Mutations in a nanobody designed against a BTB domain-containing protein

The target is a BTB domain-containing protein from Anaeramoeba ignava, or possibly one domain of it.

Target sequence: MDNNNNNNNQIENENQNENENEMKNLEKKVTKNLIKDYSNLLNGNSNSFKDFSIFVENEPNTFEIKVHKSILFSRSSFFNKFLRDRDQINKIFLRQFNKREMESILSYIYYGNISFENQENLIQLLEISIYFKLNLLKEIIQKKISNSINYSNFFQFFW

Starting nanobody, numbered sequentially rather than by an antibody scheme: QVQLAETGGGLVQPGGARTLSCAASESEVNIPMMGWYRQAPGKPRELVAEIRKDGTENYGDSLKGRFTISRDNAANTVNLQMNNLAPEDTALYYCNAVEPLRIIYLEYWGQGTQVTVSS

Backbone model:
């Protein structure tokens, strides 16, 4: 009786733990799939439903990045106000930033990417994040700058 | 937001003159650059003239002297005086304005006004 109850309780606990682990894995998969879908929305080959353009002017080249007003509106309080106030505007231009910097900002806006490569200009990304009112991204970049500071490059990061 | 309204287009005889006018809908918006572009059928859009708030002017190639740009900063209105018009000046003329917002800037375009020089 007691041995059978101990064996049944152990098997039942192991099955419950497997079910809980399977549910946790499914929940992570749901989040991973959502991130993948929004990454494909930005980076996919289809321009369907892209109703806004960001022109990045790196003389002599100009790069057009087509995007979605709805994503900008929902993910940035700057764009939320901008698109409400300027409902006839379908494009903006930037001269201070390169294509990679703007793509990094958009990857954050679309799918929360915070993995920036060493070649990224963190000071430029910080300035963009402040301007577009991406407060959590600003905090993340500030921490990355602090973690990268050493004596030999201190003034480069702050100027 | 800024809307641009062009006036002054129409038919003109060779050697004639015409003044185009463009007014911005919001006179209080900072618009440091206003100007005119034109596009003839089958050709790319090209600069005719542009003017800054400080009065600095810039003209398309070979147009300085025949064409004169001016602006009224208080009204955000820009005028283009065109003299000695030739059939080659036949085009759709567009008003243009630039609004800087520090990091980004915006371009505004009118719908265009047709200038036709009879041949």
């Amino acid at each position: 009786m007691d041995n059978n109850n101990n064996n049944n309780n152990q098997i039942e606990n192991e099955n419950q733990n497997e079910n809980e682990n399977e549910m946790k894995n499914l929940e992570k998969k749901v989040t991973k799939n959502l991130i993948k879908d929004y990454s494909n929305l930005l980076n996919g080959n289809s321009n369907s439903f892209k109703d806004f353009s960001i022109f990045v002017e790196n003389e002599p080249n100009t790069f057009e990045i087509k995007v979605h007003k709805s994503i900008l509106f929902s993910r940035s309080s700057f764009f939320n106000k901008f698109l409400r106030d300027r409902d006839q505007i379908n494009k903006i231009f930037l001269r201070q930033f390169n294509k990679r910097e703007m793509e990094s900002i958009l990857s954050y806006i679309y799918y929360g990417n915070i993995s920036f490569e060493n070649q990224e200009n963190l000071i430029q990304l910080l300035e963009i994040s402040i301007y577009f009112k991406l407060n959590l991204l600003k905090e993340i970049i500030q921490k990355k700058i602090s973690n990268s500071i050493n004596y030999s490059n201190f003034f480069q990061f702050f100027w | 937001q800024v809307q641009l309204a062009e006036t002054g287009g129409g038919l003109v005889q060779p050697g004639g003159a015409r003044t185009l006018s463009c007014a911005a809908s919001e006179s209080e918006v900072n618009i440091p650059m206003m100007g005119w572009y034109r596009q003839a059928p089958g050709k790319p859009r090209e600069l005719v003239a542009e003017i800054r708030k400080d009065g600095t002017e810039n003209y398309g190639d070979s147009l300085k002297g025949r064409f004169t740009i001016s602006r009224d900063n208080a009204a955000n209105t820009v005028n283009l005086q065109m003299n000695n018009l030739a059939p080659e000046d036949t085009a759709l003329y567009y008003c243009n304005a630039v609004e800087p917002l520090r990091i980004i800037y915006l371009e505004y375009w009118g719908q265009g006004t047709q200038v036709t020089v009879s041949s």

All structures and effects on binding described here are computational predictions, not measurements.

The first variant is L106V, in the binder's CDR3 loop, where the leucine rests against target residues F82, R86, I89 and I92. The mutation is predicted to make the nanobody bind better than the starting design. Valine keeps F82 and I89, while binder L101 now also reaches F82 and binder Q1 gains a hydrogen bond to the target's D87 backbone. A shorter hydrophobic side chain may let the loop settle more comfortably. L106V becomes the reference, the design on which further mutations are made and judged.

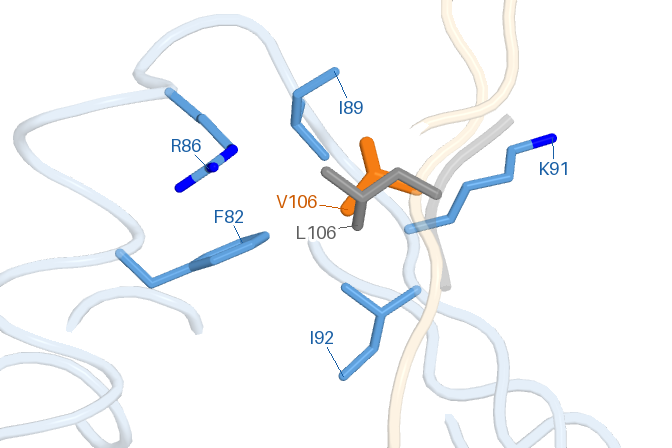
L106V with target F82, R86, I89 and I92, showing the old side chain in gray, the new one in orange and target residues in blue. Only one of the repeated predictions is pictured each time, with dashes for its possible hydrogen bonds; the description keeps to bonds found in a majority of the models.

I104V shortens a CDR3 residue that sits in a hydrophobic patch formed by target F78, F82, I92, Y131 and F132. This variant is predicted to engage the target less strongly than the reference does. Valine touches I92, L94, Y131 and F132 but no longer the helical residues F78 and F82, which suggests it is too small to span the patch.

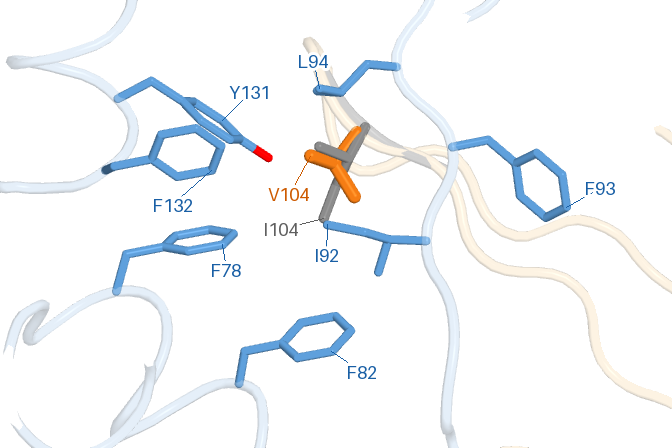
I104V with target F78, F82, I92, L94, Y131 and F132.

R102L replaces a CDR3 arginine that forms a salt bridge with target E127 and lies against Y131. The prediction, in short, is little change in binding. Leucine retains Y131, but the salt bridge goes, as do the contacts of binder I103 with E127 and binder I104 with F132. The charge pair appears to contribute little, and the reference keeps R102.

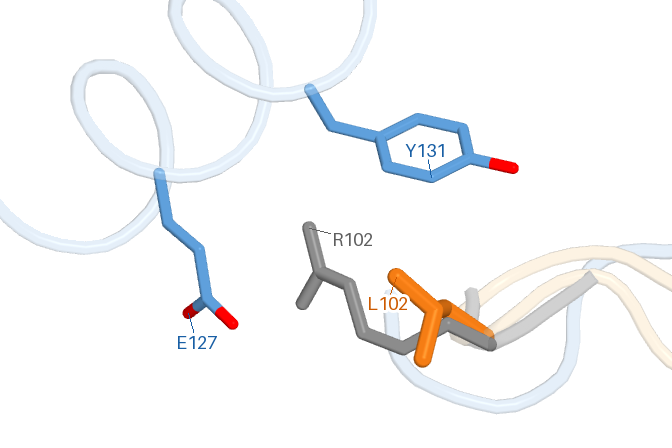
R102L with target E127 and Y131.

I104D substitutes aspartate for the isoleucine lying among target F78, F82, I92, Y131 and F132. It is predicted to make the nanobody bind far worse. No reliable bound structure emerges, probably because burying a carboxylate among these side chains strips it of water without supplying a charged partner.

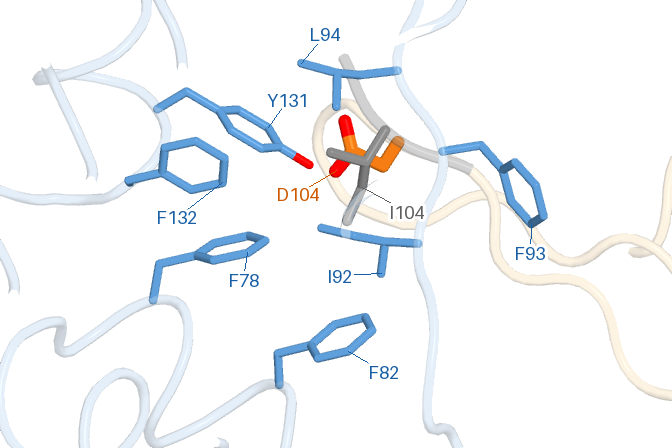
I104D laid onto the reference pose, with target F78, F82, I92, Y131 and F132.

Y108E changes the CDR3 tyrosine that hydrogen-bonds to R86 and leans on I89, both in a target loop. The variant is expected to engage the target far less strongly than the reference, and its position on the target is uncertain. Although glutamate could in principle pair with R86, it may be a poor replacement for a ring beside I89.

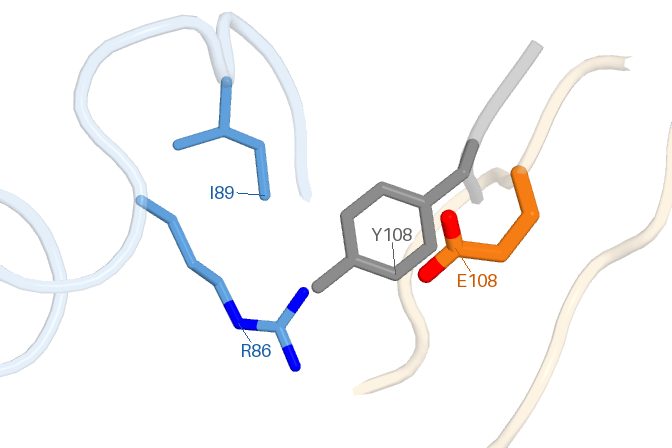
Y108E with target R86 and I89.

L101F enlarges a CDR3 residue that contacts target F82 and makes a backbone hydrogen bond to Y131. In brief, weaker binding is predicted. Phenylalanine touches F82 and R86, and the bond to Y131 disappears. The ring may shift the loop without enough compensation, though the contacts alone do not establish the cause.

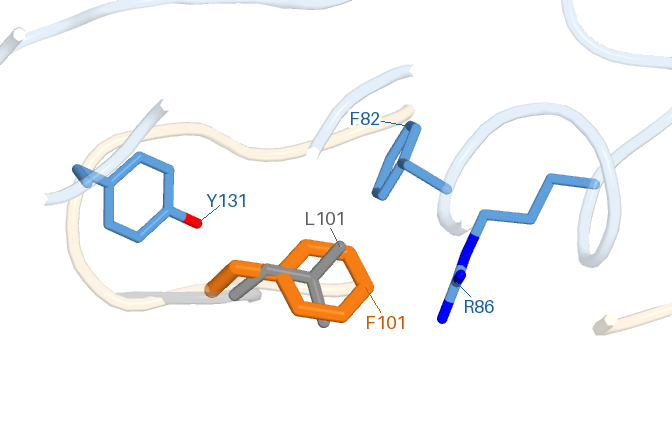
L101F with target F82, R86 and Y131.

I104Y places tyrosine where isoleucine meets target F78, F82, I92, Y131 and F132. The mutation is computed to make binding much worse, and the complex cannot be modelled with confidence. An aromatic patch does not necessarily accept another ring, and this one probably lacks room for it.

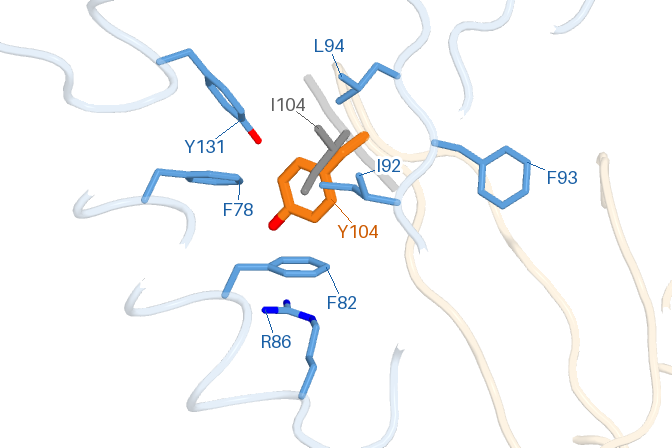
I104Y with target F78, F82, I92, L94 and Y131.

Y108F removes only the hydroxyl from the tyrosine that bonds to target R86 and touches I89. This variant is predicted to engage the target far less strongly than the reference. It yields no dependable binding geometry, suggesting that a ring alone is insufficient and that the polar group matters, perhaps through R86.

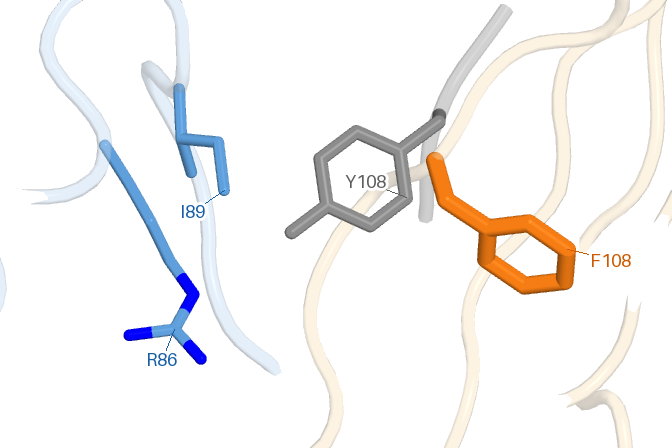
Y108F with target R86 and I89.

Y105P replaces a CDR3 tyrosine that hydrogen-bonds to target E57, contacts E57, F93 and R95, and pairs backbone to backbone with F93 in a target strand. The expected result is far weaker binding. The nanobody finds no well-defined placement. Proline lacks an amide hydrogen and restricts the main chain, so it plausibly disrupts the pairing with F93.

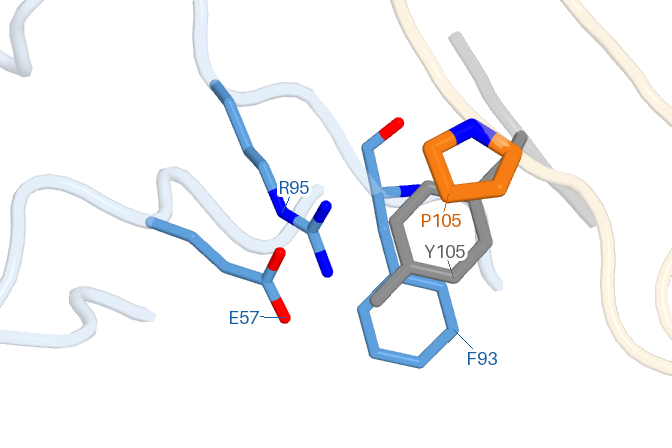
Y105P laid onto the reference pose, with target E57, F93 and R95.

P100K alters a CDR3 proline that has no consistent contact with the target. It is predicted to make the nanobody bind better. Lysine makes no consistent contact either, but binder E107 gains a salt bridge with target K91, and binder I103 trades E127 for L94. Hydrogen bonds from binder Q1 to Q88 and binder Y105 to E57 are lost. The benefit is presumably indirect, perhaps because removing proline frees the loop to adjust. L106V/P100K becomes the reference.

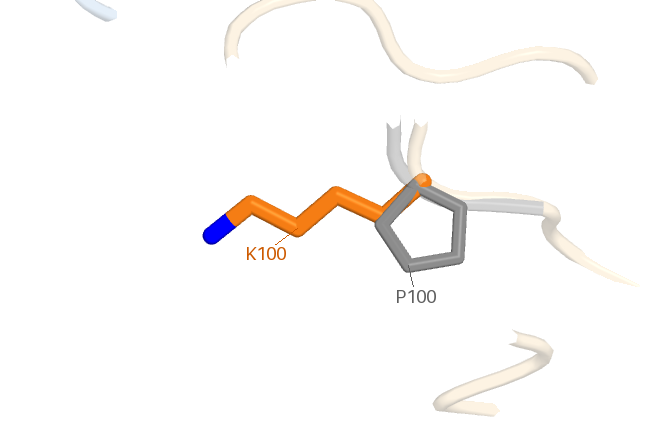
P100K, with no target residue near enough to be drawn.

I104E introduces glutamate at the isoleucine that, in this reference, touches target F78, I92, L94, Y131 and F132. The variant is predicted to engage the target far less strongly than the reference. As with aspartate, no trustworthy complex results, and the longer side chain presumably still leaves a charge in nonpolar surroundings.

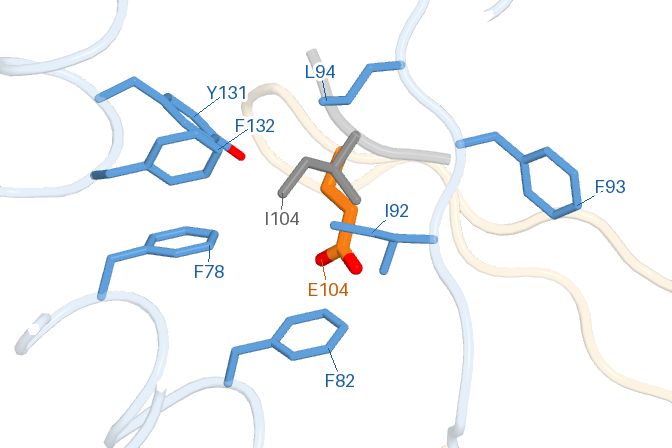
I104E laid onto the reference pose, with target F78, I92, L94, Y131 and F132.

R102F replaces an arginine whose only remaining target contact is Y131. In short, predicted binding is about the same. Phenylalanine touches F78 instead, binder I103 gains F132, and binder Q1 regains its bond to the Q88 backbone. Position 102 seems tolerant of different chemistry, and the reference is unchanged.

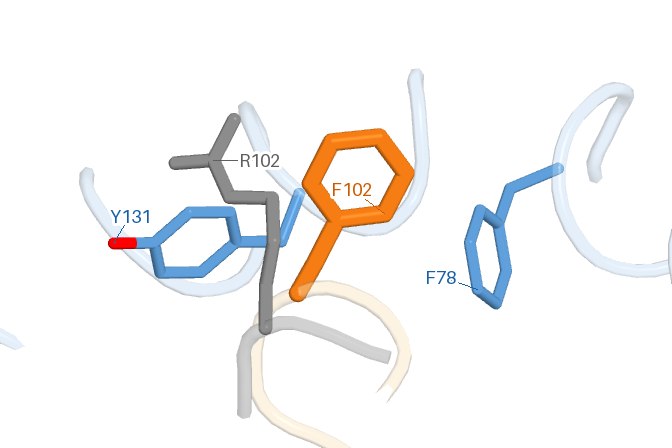
R102F with target F78 and Y131.

Y108Q substitutes a neutral amide for the tyrosine that bonds to target R86 and rests on I89. It is predicted to make the nanobody bind worse. Glutamine only grazes those residues. The setback is smaller than with glutamate or phenylalanine, so a neutral polar group may be a partial substitute, while tyrosine supplies both polarity and a broad ring.

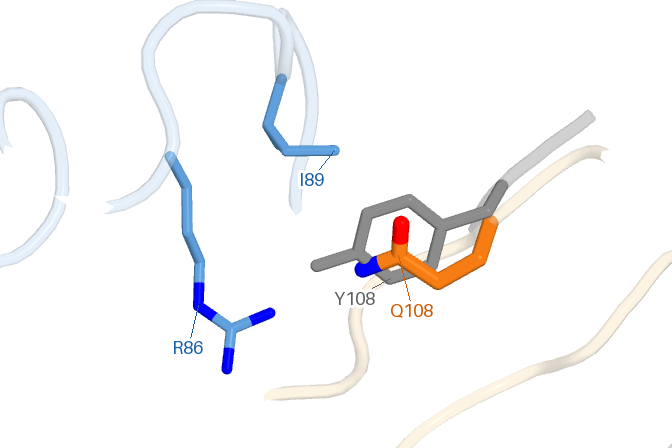
Y108Q with target R86 and I89.

I104H puts histidine in place of the isoleucine surrounded by target F78, I92, L94, Y131 and F132. This variant is expected to engage the target much less strongly than the reference, with no reliable bound arrangement. A flat, polar ring probably matches neither the shape nor the chemistry of the patch.

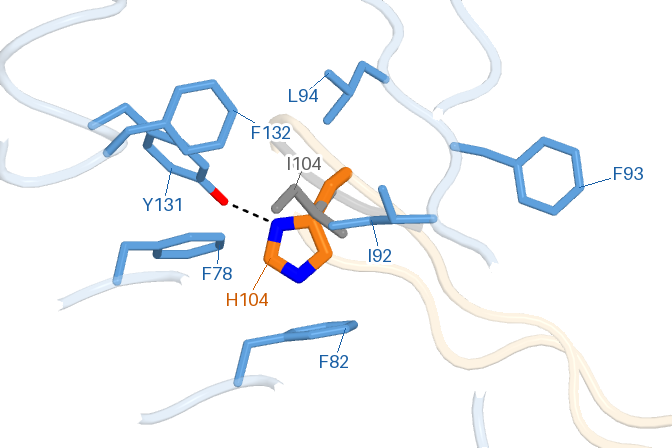
I104H with target F78, I92, L94, Y131 and F132.

Y105D replaces the tyrosine that now touches target F93 and R95 and pairs with the F93 backbone. The computed result is essentially no change in binding. Aspartate preserves the pairing and forms a salt bridge with R95, which also gains a backbone hydrogen bond from binder L101 but lies near the like-charged binder K100. Binder Q1 gains contact with Q88, and binder I104 loses F132. These changes may offset one another, and the reference keeps Y105.

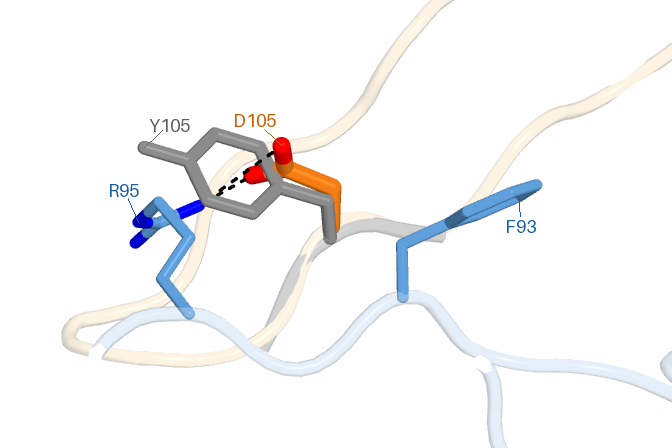
Y105D with target F93 and R95.

I104T exchanges the isoleucine contacting target F78, I92, L94, Y131 and F132 for another beta-branched residue. It is predicted to make binding far worse, leaving the nanobody without a confident placement. Threonine is close in size to valine, which costs less in the earlier reference, so its hydroxyl probably adds a penalty to the loss of bulk.

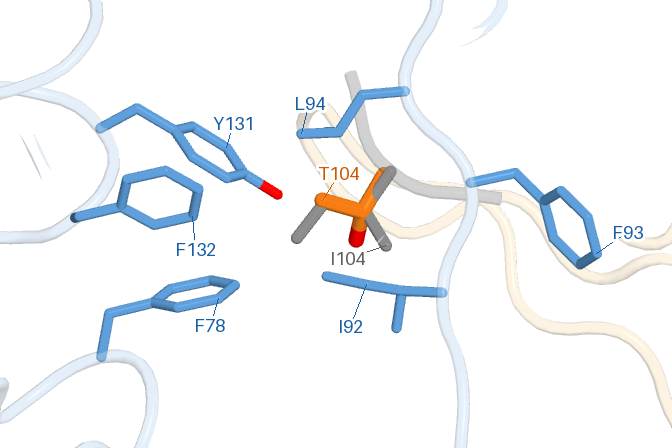
I104T laid onto the reference pose, with target F78, I92, L94, Y131 and F132.

Y105F removes the hydroxyl from the tyrosine that lies against target F93 and R95 and bonds to the F93 backbone. The variant is predicted to engage the target about as strongly as the reference, which stays in place. All these contacts persist. Together with the aspartate and proline variants, this suggests that the main chain matters more here than the side chain.

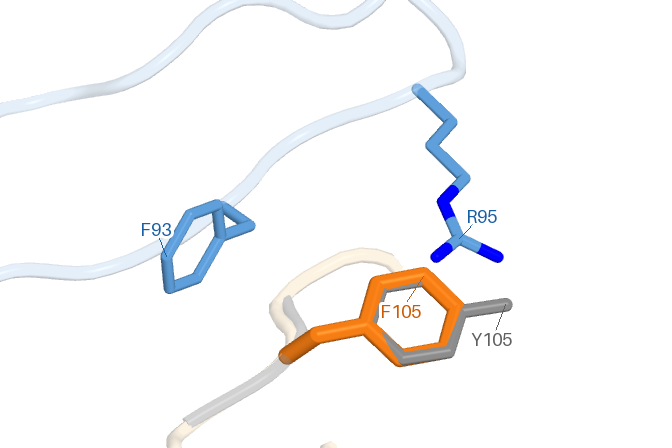
Y105F with target F93 and R95.

L101Y replaces a leucine that now touches target F82 and R86 and makes a backbone hydrogen bond to Y131. In brief, stronger binding is predicted. Tyrosine loses that bond but reaches F78 as well as F82 and R86. Binder Q1 gains hydrogen bonds to the backbones of D85 and Q88, while the salt bridge from binder E107 to K91 is lost. Wider coverage of the helical phenylalanines may explain the gain. Because L101F is tested without P100K, its different outcome cannot be assigned to the hydroxyl alone. L101Y is carried forward.

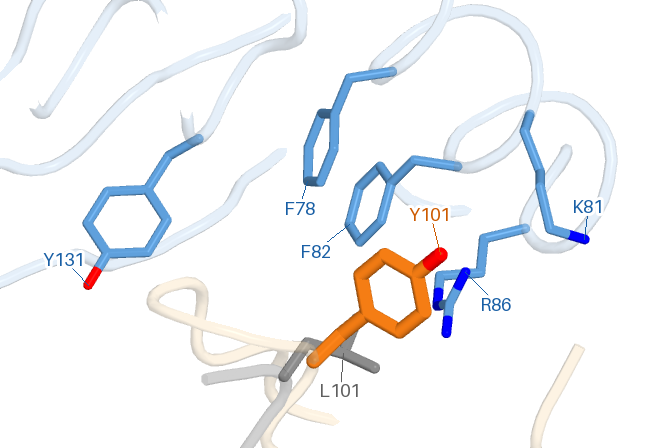
L101Y with target F78, K81, F82, R86 and Y131.

The best design overall is L106V/P100K/L101Y, which has a confidently modelled interface and is predicted to bind far better than the starting nanobody.

Final sequence: QVQLAETGGGLVQPGGARTLSCAASESEVNIPMMGWYRQAPGKPRELVAEIRKDGTENYGDSLKGRFTISRDNAANTVNLQMNNLAPEDTALYYCNAVEKYRIIYVEYWGQGTQVTVSS

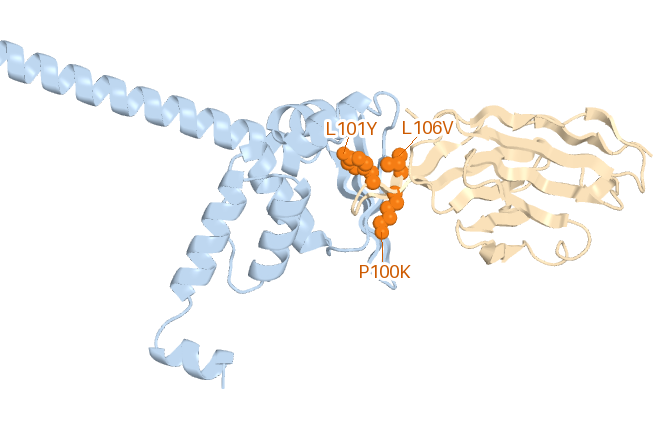
The final complex, with the target in pale blue, the binder in pale orange and side chains that differ from the start as orange spheres.

The predictions favor a CDR3 that covers the target's hydrophobic surface while pairing with its strand at F93. Binder position 104, against F78, F82 and I92, favors isoleucine, since smaller, polar, acidic and aromatic replacements all fare worse. Valine is preferred to leucine at 106, beside F82 and I89, and tyrosine suits 101, across F78, F82 and R86, when lysine occupies 100. Position 108 favors tyrosine over phenylalanine, glutamate and glutamine, although only its I89 contact appears in the final model. Binder I103 against F97 and Y131, the salt bridge from binder E99 to R86, and framework Q1 near D85 to Q88 also contribute contacts but are untested. Positions 102 and 105 accept varied side chains, provided 105 can keep its backbone bond. The main things to avoid are proline at 105, polarity or a ring at 104, and loss of the tyrosine at 108.